Interviewer: The target is a galectin from Trichostrongylidae.

Target sequence: MHTYAKPGTPFVFPFHEQLTSNCKIDVHGEVCTPEMRFFVDILSGPHSLLNVEFRFGNERIICLQSCSSDIDSNEIIEVTNPLQAGMKFHLNIVVRLNYYHVRLNGYTVALFPHRYPPSLAQCLAVSKYVRIYSVNVEGFQNMKDDVSTERSASSSGQDLLF

Starting minibinder sequence: MNEEIVEKIFEDMIEKIKKGKYKDVFKNEEERKKYIKILKEHKEEMIELLHQNLKGILKKLLKTGELSEKEVAIFTGLLVVFIKTVEIEKEEKK

This is the structural model for those sequences.
């Protein structure tokens, strides 16, 4: 478990180890500037593997997308943004074999299919205009394989966790 | 010390952007030139951001003069976040 308490924004949070299936990211924050959008981004260098953008004002949506400058990957998932000024939130992102399971305050926002392998992820980035209380990344500790090898989709990786 | 090296990293970043490094971050040449101008205009804010986020990397750079591929990628991520933040500010404050 890797924790970053009360980081100033914007910031980057490097993944110390490879982001693999069943890794989970937890962001606890608060909407503090409701006229300004903010985002959480999983990056591989300049490329966004998953960008989760919270929009306010006229268009109250959460946009999820992948971005690369070389490829026009414009499929955007849009859902209603339930957050309001002063509202605390818990954003949870779990890496699954085929998608990111994105939850906000316990409710599923999206199952976002991998456009790029999550193993390419190098850092989590958080924009300005949001107050962050904590960022926690778990995966290697909680996803430490017991000696059981059952049903793991990425079984070779689990055997190497020692 | 750390402040001096961070300014050198900022200047090196600008020079690399001018030479076409990190062009994946920018959609086209016009955007690249625009963001070079923005980075220079917000130099002090960017330097503070580098200092706050990259302090451990800066210590390594002081001792060895080199960054690993992972450290370069983290630096690139910070650049991306800063640029996107400036874009948000310009769009929302119009």
């Amino acid at each position: 478990m890797h924790t970053y308490a009360k980081p100033g924004t914007p910031f980057v949070f490097p993944f110390h180890e490879q982001l693999t299936s069943n890794c989970k990211i937890d962001v606890h924050g608060e909407v503090c500037t409701p006229e300004m959008r903010f985002f959480v981004d999983i990056l591989s260098g300049p490329h966004s593997l998953l960008n989760v953008e919270f929009r306010f004002g006229n268009e109250r949506i959460i946009c999820l997308q992948s971005c690369s400058s070389d490829i026009d990957s414009n499929e955007i998932i849009e859902v209603t943004n339930p957050l309001q000024a002063g509202m605390k939130f818990h954003l949870n992102i779990v890496v699954r074999l085929n998608y990111y399971h994105v939850r906000l305050n316990g409710y599923t926002v999206a199952l976002f299919p991998h456009r790029y392998p999550p193993s390419l992820a190098q850092c989590l980035a958080v924009s300005k205009y949001v107050r962050i209380y904590s960022v926690n990344v778990e995966g290697f500790q909680n996803m430490k394989d017991d000696v059981s090898t059952e049903r793991s989709a990425s079984s070779s990786g689990q055997d190497l966790l020692f | 010390m750390n402040e001096e090296i961070v300014e050198k990293i900022f200047e090196d970043m600008i020079e690399k952007i001018k030479k076409g490094k990190y062009k994946d971050v920018f959609k086209n040449e016009e955007e690249r030139k625009k963001y070079i101008k923005i980075l220079k205009e917000h130099k002090e804010e960017m330097i503070e951001l580098l200092h706050q986020n990259l302090k451990g990397i800066l210590k390594k750079l002081l001792k060895t003069g080199e960054l690993s591929e992972k450290e370069v990628a983290i630096f690139t991520g910070l650049l991306v976040v800063f640029i996107k933040t400036v874009e948000i500010e310009k769009e929302e404050k119009k």

All structures and binding effects here are computed, not measured.

Should the binder variant T85W be considered a downgrade from the starting design?

Designer: No, it is predicted to be essentially a lateral move. T85, on the binder's third helix, rests against target K128, and tryptophan reaches Y129 as well. But the binder shifts, and its V25, A73 and T76 lose touch with target P46, Q122 and G45, respectively. The gain and losses may cancel. The starting design remains the reference, the design to beat.

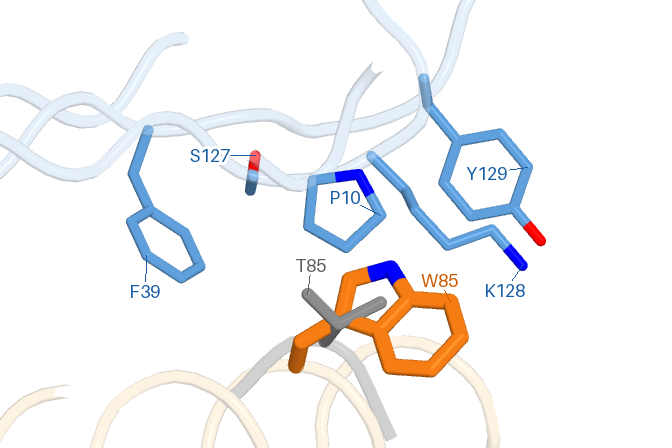
T85W, with the old side chain in gray, the new one in orange, and target residues including K128 and Y129 in blue. Each close-up shows one of several predicted models, with close polar atoms joined by dashes; the text counts only contacts that most of the models share.

Interviewer: What happens to binding with N53I/V80M/K84M?

Designer: Predicted binding drops sharply. In the reference, binder N53 on helix 2 lies against target F11 and hydrogen-bonds to the V12 backbone. On helix 3, V80 meets target P46, while K84 contacts target F39 and forms a salt bridge with D41. The nonpolar replacements can supply neither polar interaction. The variant cannot be placed reliably on the target, and no single substitution can be blamed.

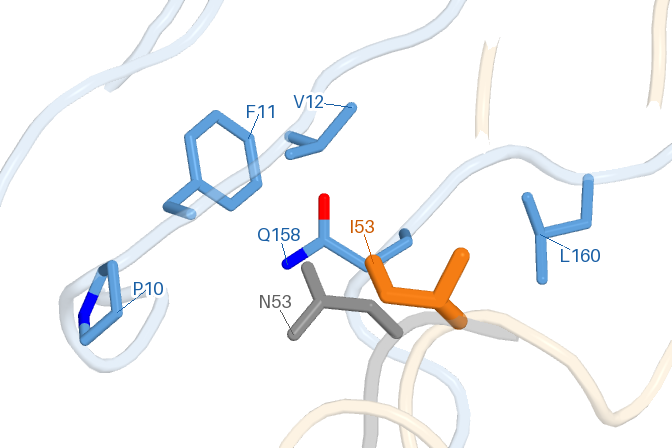
Binder N53I beside target P10, F11 and V12.

Interviewer: How does K84R/K93E affect affinity?

Designer: It has no discernible effect on computed affinity, so the reference stands. Arginine keeps both the contact with target F39 and the salt bridge to D41, suggesting that either long, positive side chain serves. Farther along helix 3, binder K93 only grazes target Y129, and glutamate there makes no lasting contact.

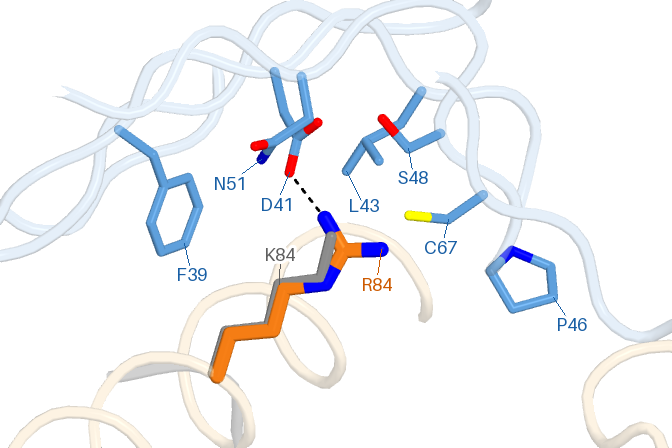
Binder K84R with target residues including F39 and D41.

Interviewer: Would D24L/N53L/T76N bind less well than the reference?

Designer: Yes, it is expected to bind less well. Leucine at loop position 24 settles against target P46, which aspartate only brushed. However, L53 gives up target F11 and the V12 backbone bond, and N76 on helix 3 keeps target G45 but loses P46. The binder shifts, bringing its I74 against target V12 while breaking the links from its E45 to target K128 and its K70 to target F15. The lost polar interactions may outweigh the added packing.

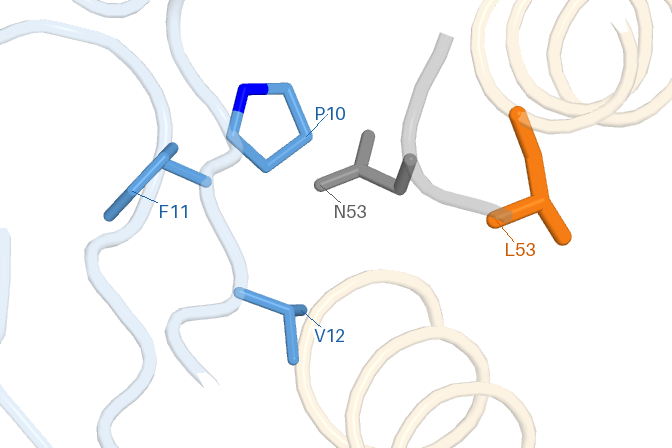
Binder N53L near target P10, F11 and V12.

Interviewer: Does the design bind better with N53F/K84L?

Designer: No, the prediction is far worse, with no dependable bound arrangement. Phenylalanine's side chain cannot hydrogen-bond to the target's V12 backbone, and leucine cannot pair with target D41. Either loss could matter, as could the bulk of the ring.

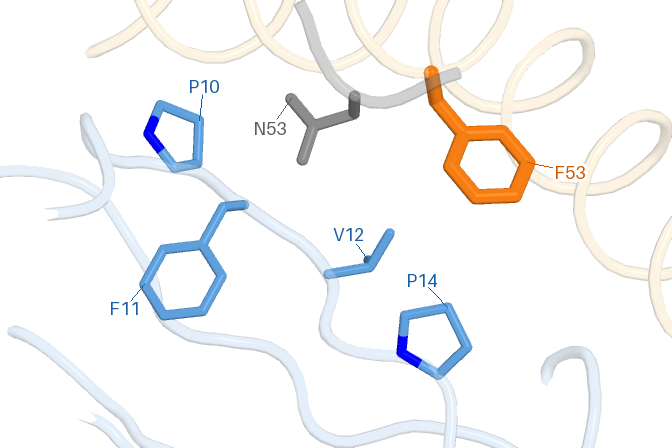
Binder N53F, overlaid on the reference pose, with target P10, F11, V12 and P14.

Interviewer: Is V81S a downgrade from the reference?

Designer: No, it is modelled as a sideways step and is not kept. Binder V81 on helix 3 sits against target P10 and A125, whereas the smaller, polar serine only skims target F39, A125 and V126. The pose moves, and binder K70 loses its bond to the target's F15 backbone. The contacts don't explain why these losses cost so little.

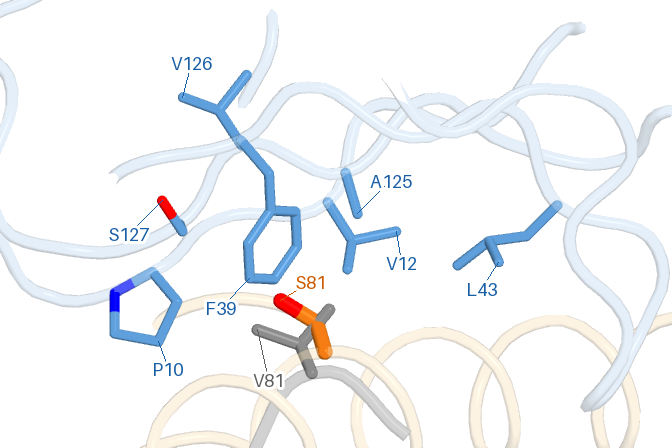
Binder V81S among target P10, F39, A125 and V126.

Interviewer: Suppose we introduce A73Q/G77Q. What happens to binding?

Designer: Predicted binding decreases. On helix 3, A73 touches target Q122 and G77 makes only glancing contacts. Both glutamines hydrogen-bond to Q122, and Q77 also presses against target L43, G45 and C123. Yet binder T76 loses target G45 and P46, and binder K70 loses its bond to target F15. The longer side chains may crowd a stretch where the helix needs to lie close.

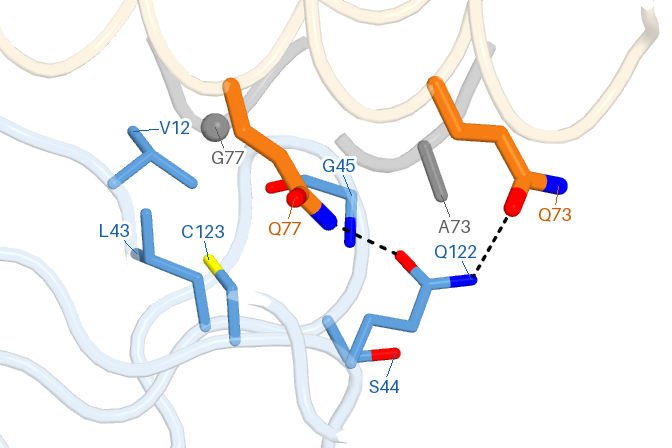
Binder A73Q/G77Q with target L43, G45, Q122 and C123.

Interviewer: What is the effect of E92W on affinity?

Designer: The predictions show no appreciable change, and the reference stays. Binder E92, near the end of helix 3, contacts target M36 and forms a salt bridge with R37. Tryptophan lies against target E35 and M36, so its broad surface may make up for the lost charge pair.

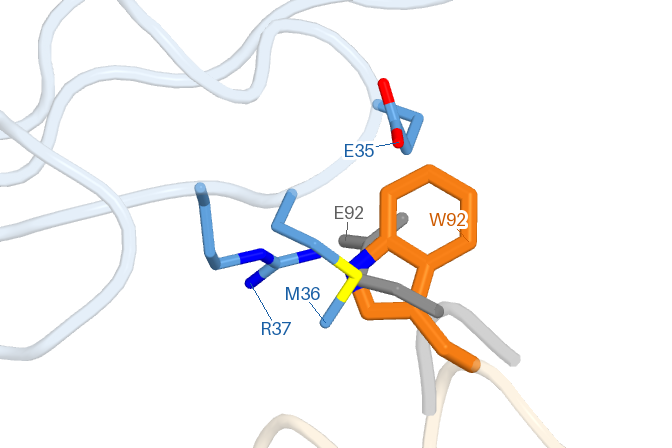
Binder E92W beside target E35, M36 and R37.

Interviewer: Would T85D bind less well than the reference?

Designer: No, it is predicted to bind better. Aspartate keeps threonine's contact with target K128, adds S127 and hydrogen-bonds to the K128 backbone, although binder V81 loses target A125. A short, negative hydrogen-bond acceptor seems to suit this lysine-bearing loop, where tryptophan's bulk brought no net gain. The T85D variant becomes the reference.

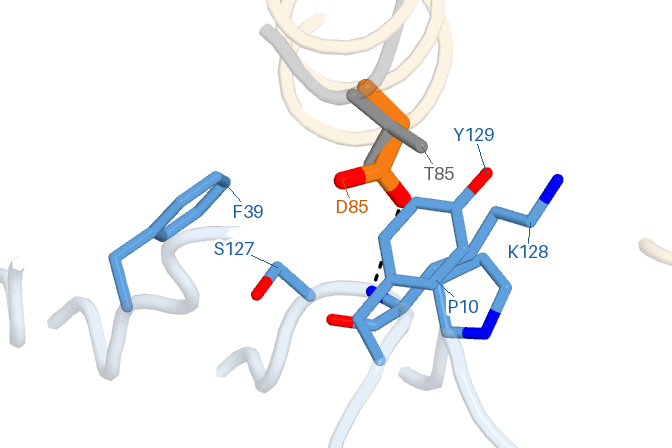
Binder T85D beside target S127, K128 and Y129.

Interviewer: Does adding I74Y/G77L/I88Q improve binding?

Designer: No, modelled binding is much worse, and no reliable pose emerges. All three sit on helix 3. In the reference, I74 contacts target P14, G77 lies just within reach of target V12, L43 and G45, and I88 rests on target R37 and F39. Crowding at 74 or 77, or weaker hydrophobic packing at 88, could each contribute.

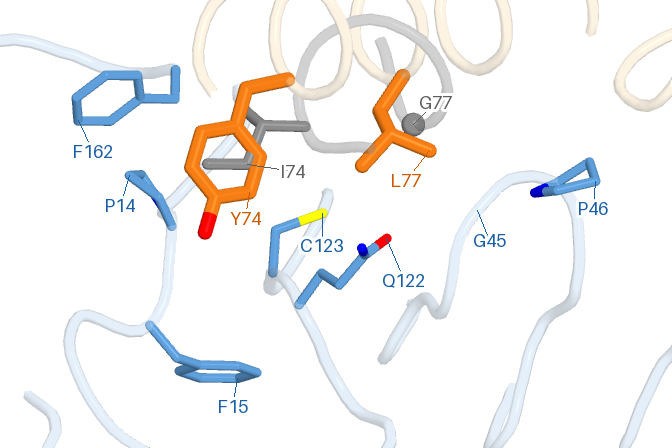
Binder I74Y/G77L with target residues including P14, G45 and Q122.

Interviewer: Should A73S/I74Y count as a downgrade?

Designer: Yes, a predicted downgrade. Serine sits more closely against target Q122 than alanine does, and tyrosine touches target V12 as well as P14. But the binder repositions. Its Y22 and V25 meet target P10 and its V80 meets L43, while its K27, E45 and L49 lose target S69, K128 and P10, respectively. Accommodating larger residues here may disturb the fit elsewhere.

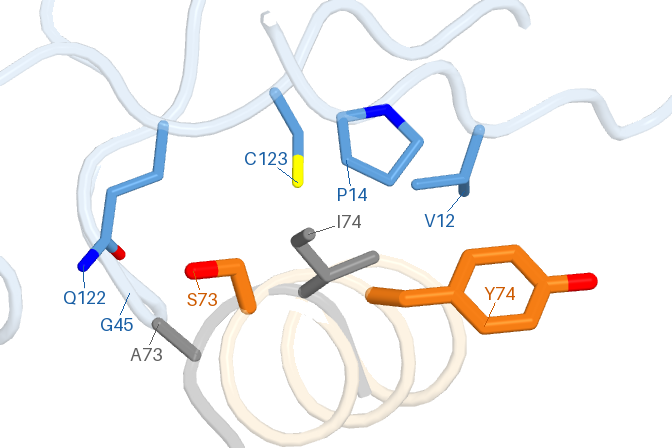
Binder A73S/I74Y near target V12, P14 and Q122.

Interviewer: What would V80D/E89I do to binding?

Designer: Computed binding falls steeply, leaving the bound position uncertain. On helix 3, V80D puts a charge where valine meets the nonpolar ring of target P46. E89I removes a glutamate that forms a salt bridge with target K128 and both touches and hydrogen-bonds to Y129. Both look chemically unfavorable, but their effects cannot be separated.

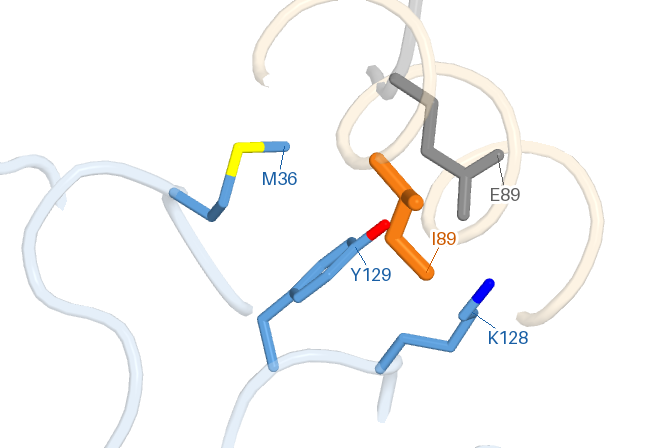
Binder E89I, overlaid on the reference pose, with target M36, K128 and Y129.

Interviewer: How does N53I alone affect affinity?

Designer: Predicted affinity decreases greatly, with no trustworthy placement on the target. This substitution is therefore enough by itself. The likely cost is asparagine's hydrogen bond to the backbone of target V12, on a strand. Every nonpolar replacement tried here appears in a poorer variant, though the leucine variant retains a pose, so shape may matter too.

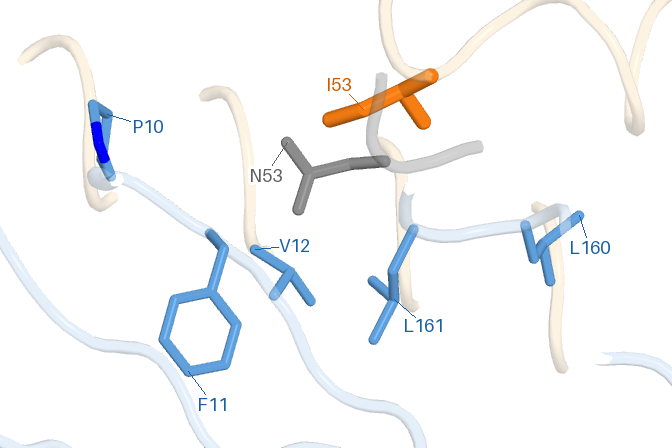
Binder N53I with target residues including F11 and V12.

Interviewer: Would E66K/E69K bind less well than the reference?

Designer: No, it is expected to bind far better. Neither glutamate holds a steady contact with the target. K66, in the loop before helix 3, now lies against D159, L160 and L161 in the target's C-terminal tail, while K69 on the helix brushes target Q158 and L160. Binder K16 and Y22 also meet target F162, with K16 hydrogen-bonding to its backbone.

Swapping negative charges for positive ones may draw in the tail, which carries the acidic D159. K66 makes the closer contact, but the credit belongs to the pair, and both join the reference.

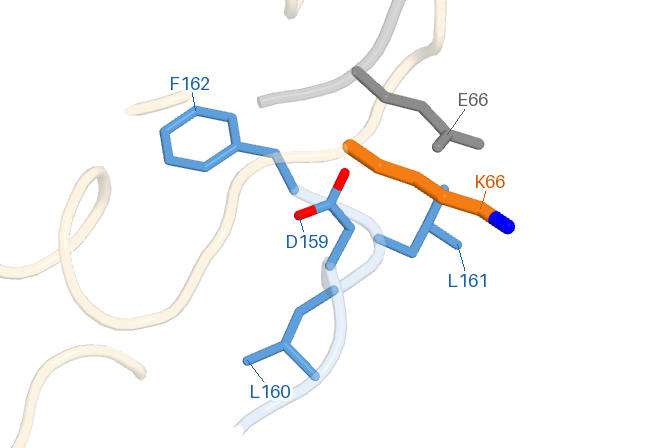
Binder E66K beside target D159, L160, L161 and F162.

Interviewer: Does the design bind better with D12I/S68T/A73G?

Designer: Yes, predicted binding improves, and all three are kept. On helix 1, D12 has no stable target contact, whereas isoleucine meets target F162, a plausible hydrophobic match. Loop residue S68 skims target S155, Q158 and D159, and threonine skims L160 instead. Glycine at 73, like alanine, only grazes target G45 and Q122. Binder K70 gains contact with Q122, while binder Y22 loses F162. I12 offers the clearest chemical explanation, but its contribution is not isolated.

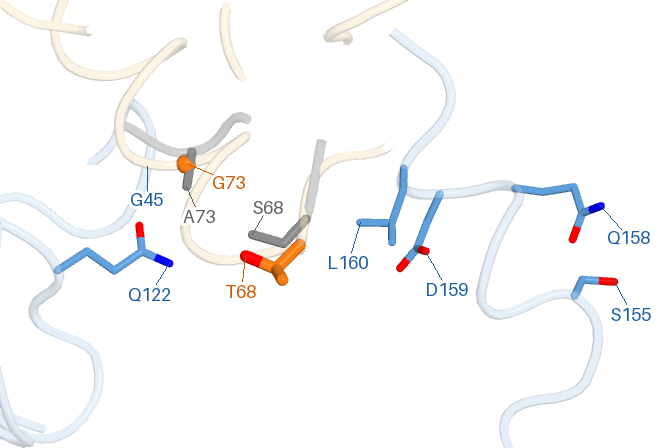
Binder S68T/A73G with target residues including G45, Q122, D159 and L160.

Interviewer: Which design is best overall?

Designer: The one carrying D12I/E66K/S68T/E69K/A73G/T85D. It has a confidently modelled interface and is predicted to bind far better than the starting design.

Final sequence: MNEEIVEKIFEIMIEKIKKGKYKDVFKNEEERKKYIKILKEHKEEMIELLHQNLKGILKKLLKTGKLTKKEVGIFTGLLVVFIKDVEIEKEEKK

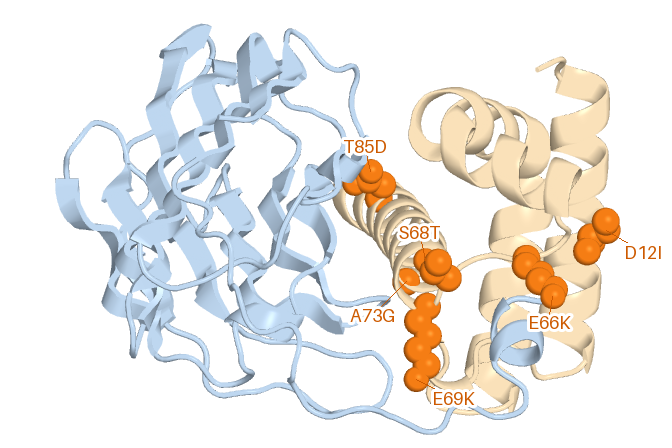
The whole final complex, with the target in pale blue, the binder in pale orange and the side chains that differ from the start as orange spheres.

Interviewer: What does this target want from a binder?

Designer: The predictions favor precise polar contacts around a nonpolar helical face. The clearest evidence is for asparagine at binder position 53 and aspartate at 85, which bond to the backbones of target V12 and K128. Binder L49, I74, L78, V80 and I88 supply nonpolar packing against target P10, P14, V12, P46 and F39, respectively.

Complementary charges border that face. Binder E45 and E89 pair with target K128, and binder E91 and E92 with target R37, although 92 tolerates tryptophan. Position 84 accepts lysine or arginine, and its acidic partner on the target is D41 at the start and E53 in the final design. The predictions also favor holding the target's tail, with lysines at binder 66 and 69 and with binder I12, K16, L61, L67 and F75 around target F162.

Above all, they argue against a nonpolar residue at binder position 53. Less certainly, because these substitutions come in combinations, they disfavor larger side chains at 73, 74 and 77, a negative charge at 80, and removing the charge at 84 or 89. A new local contact is worth little in these predictions if it displaces the contacts around it.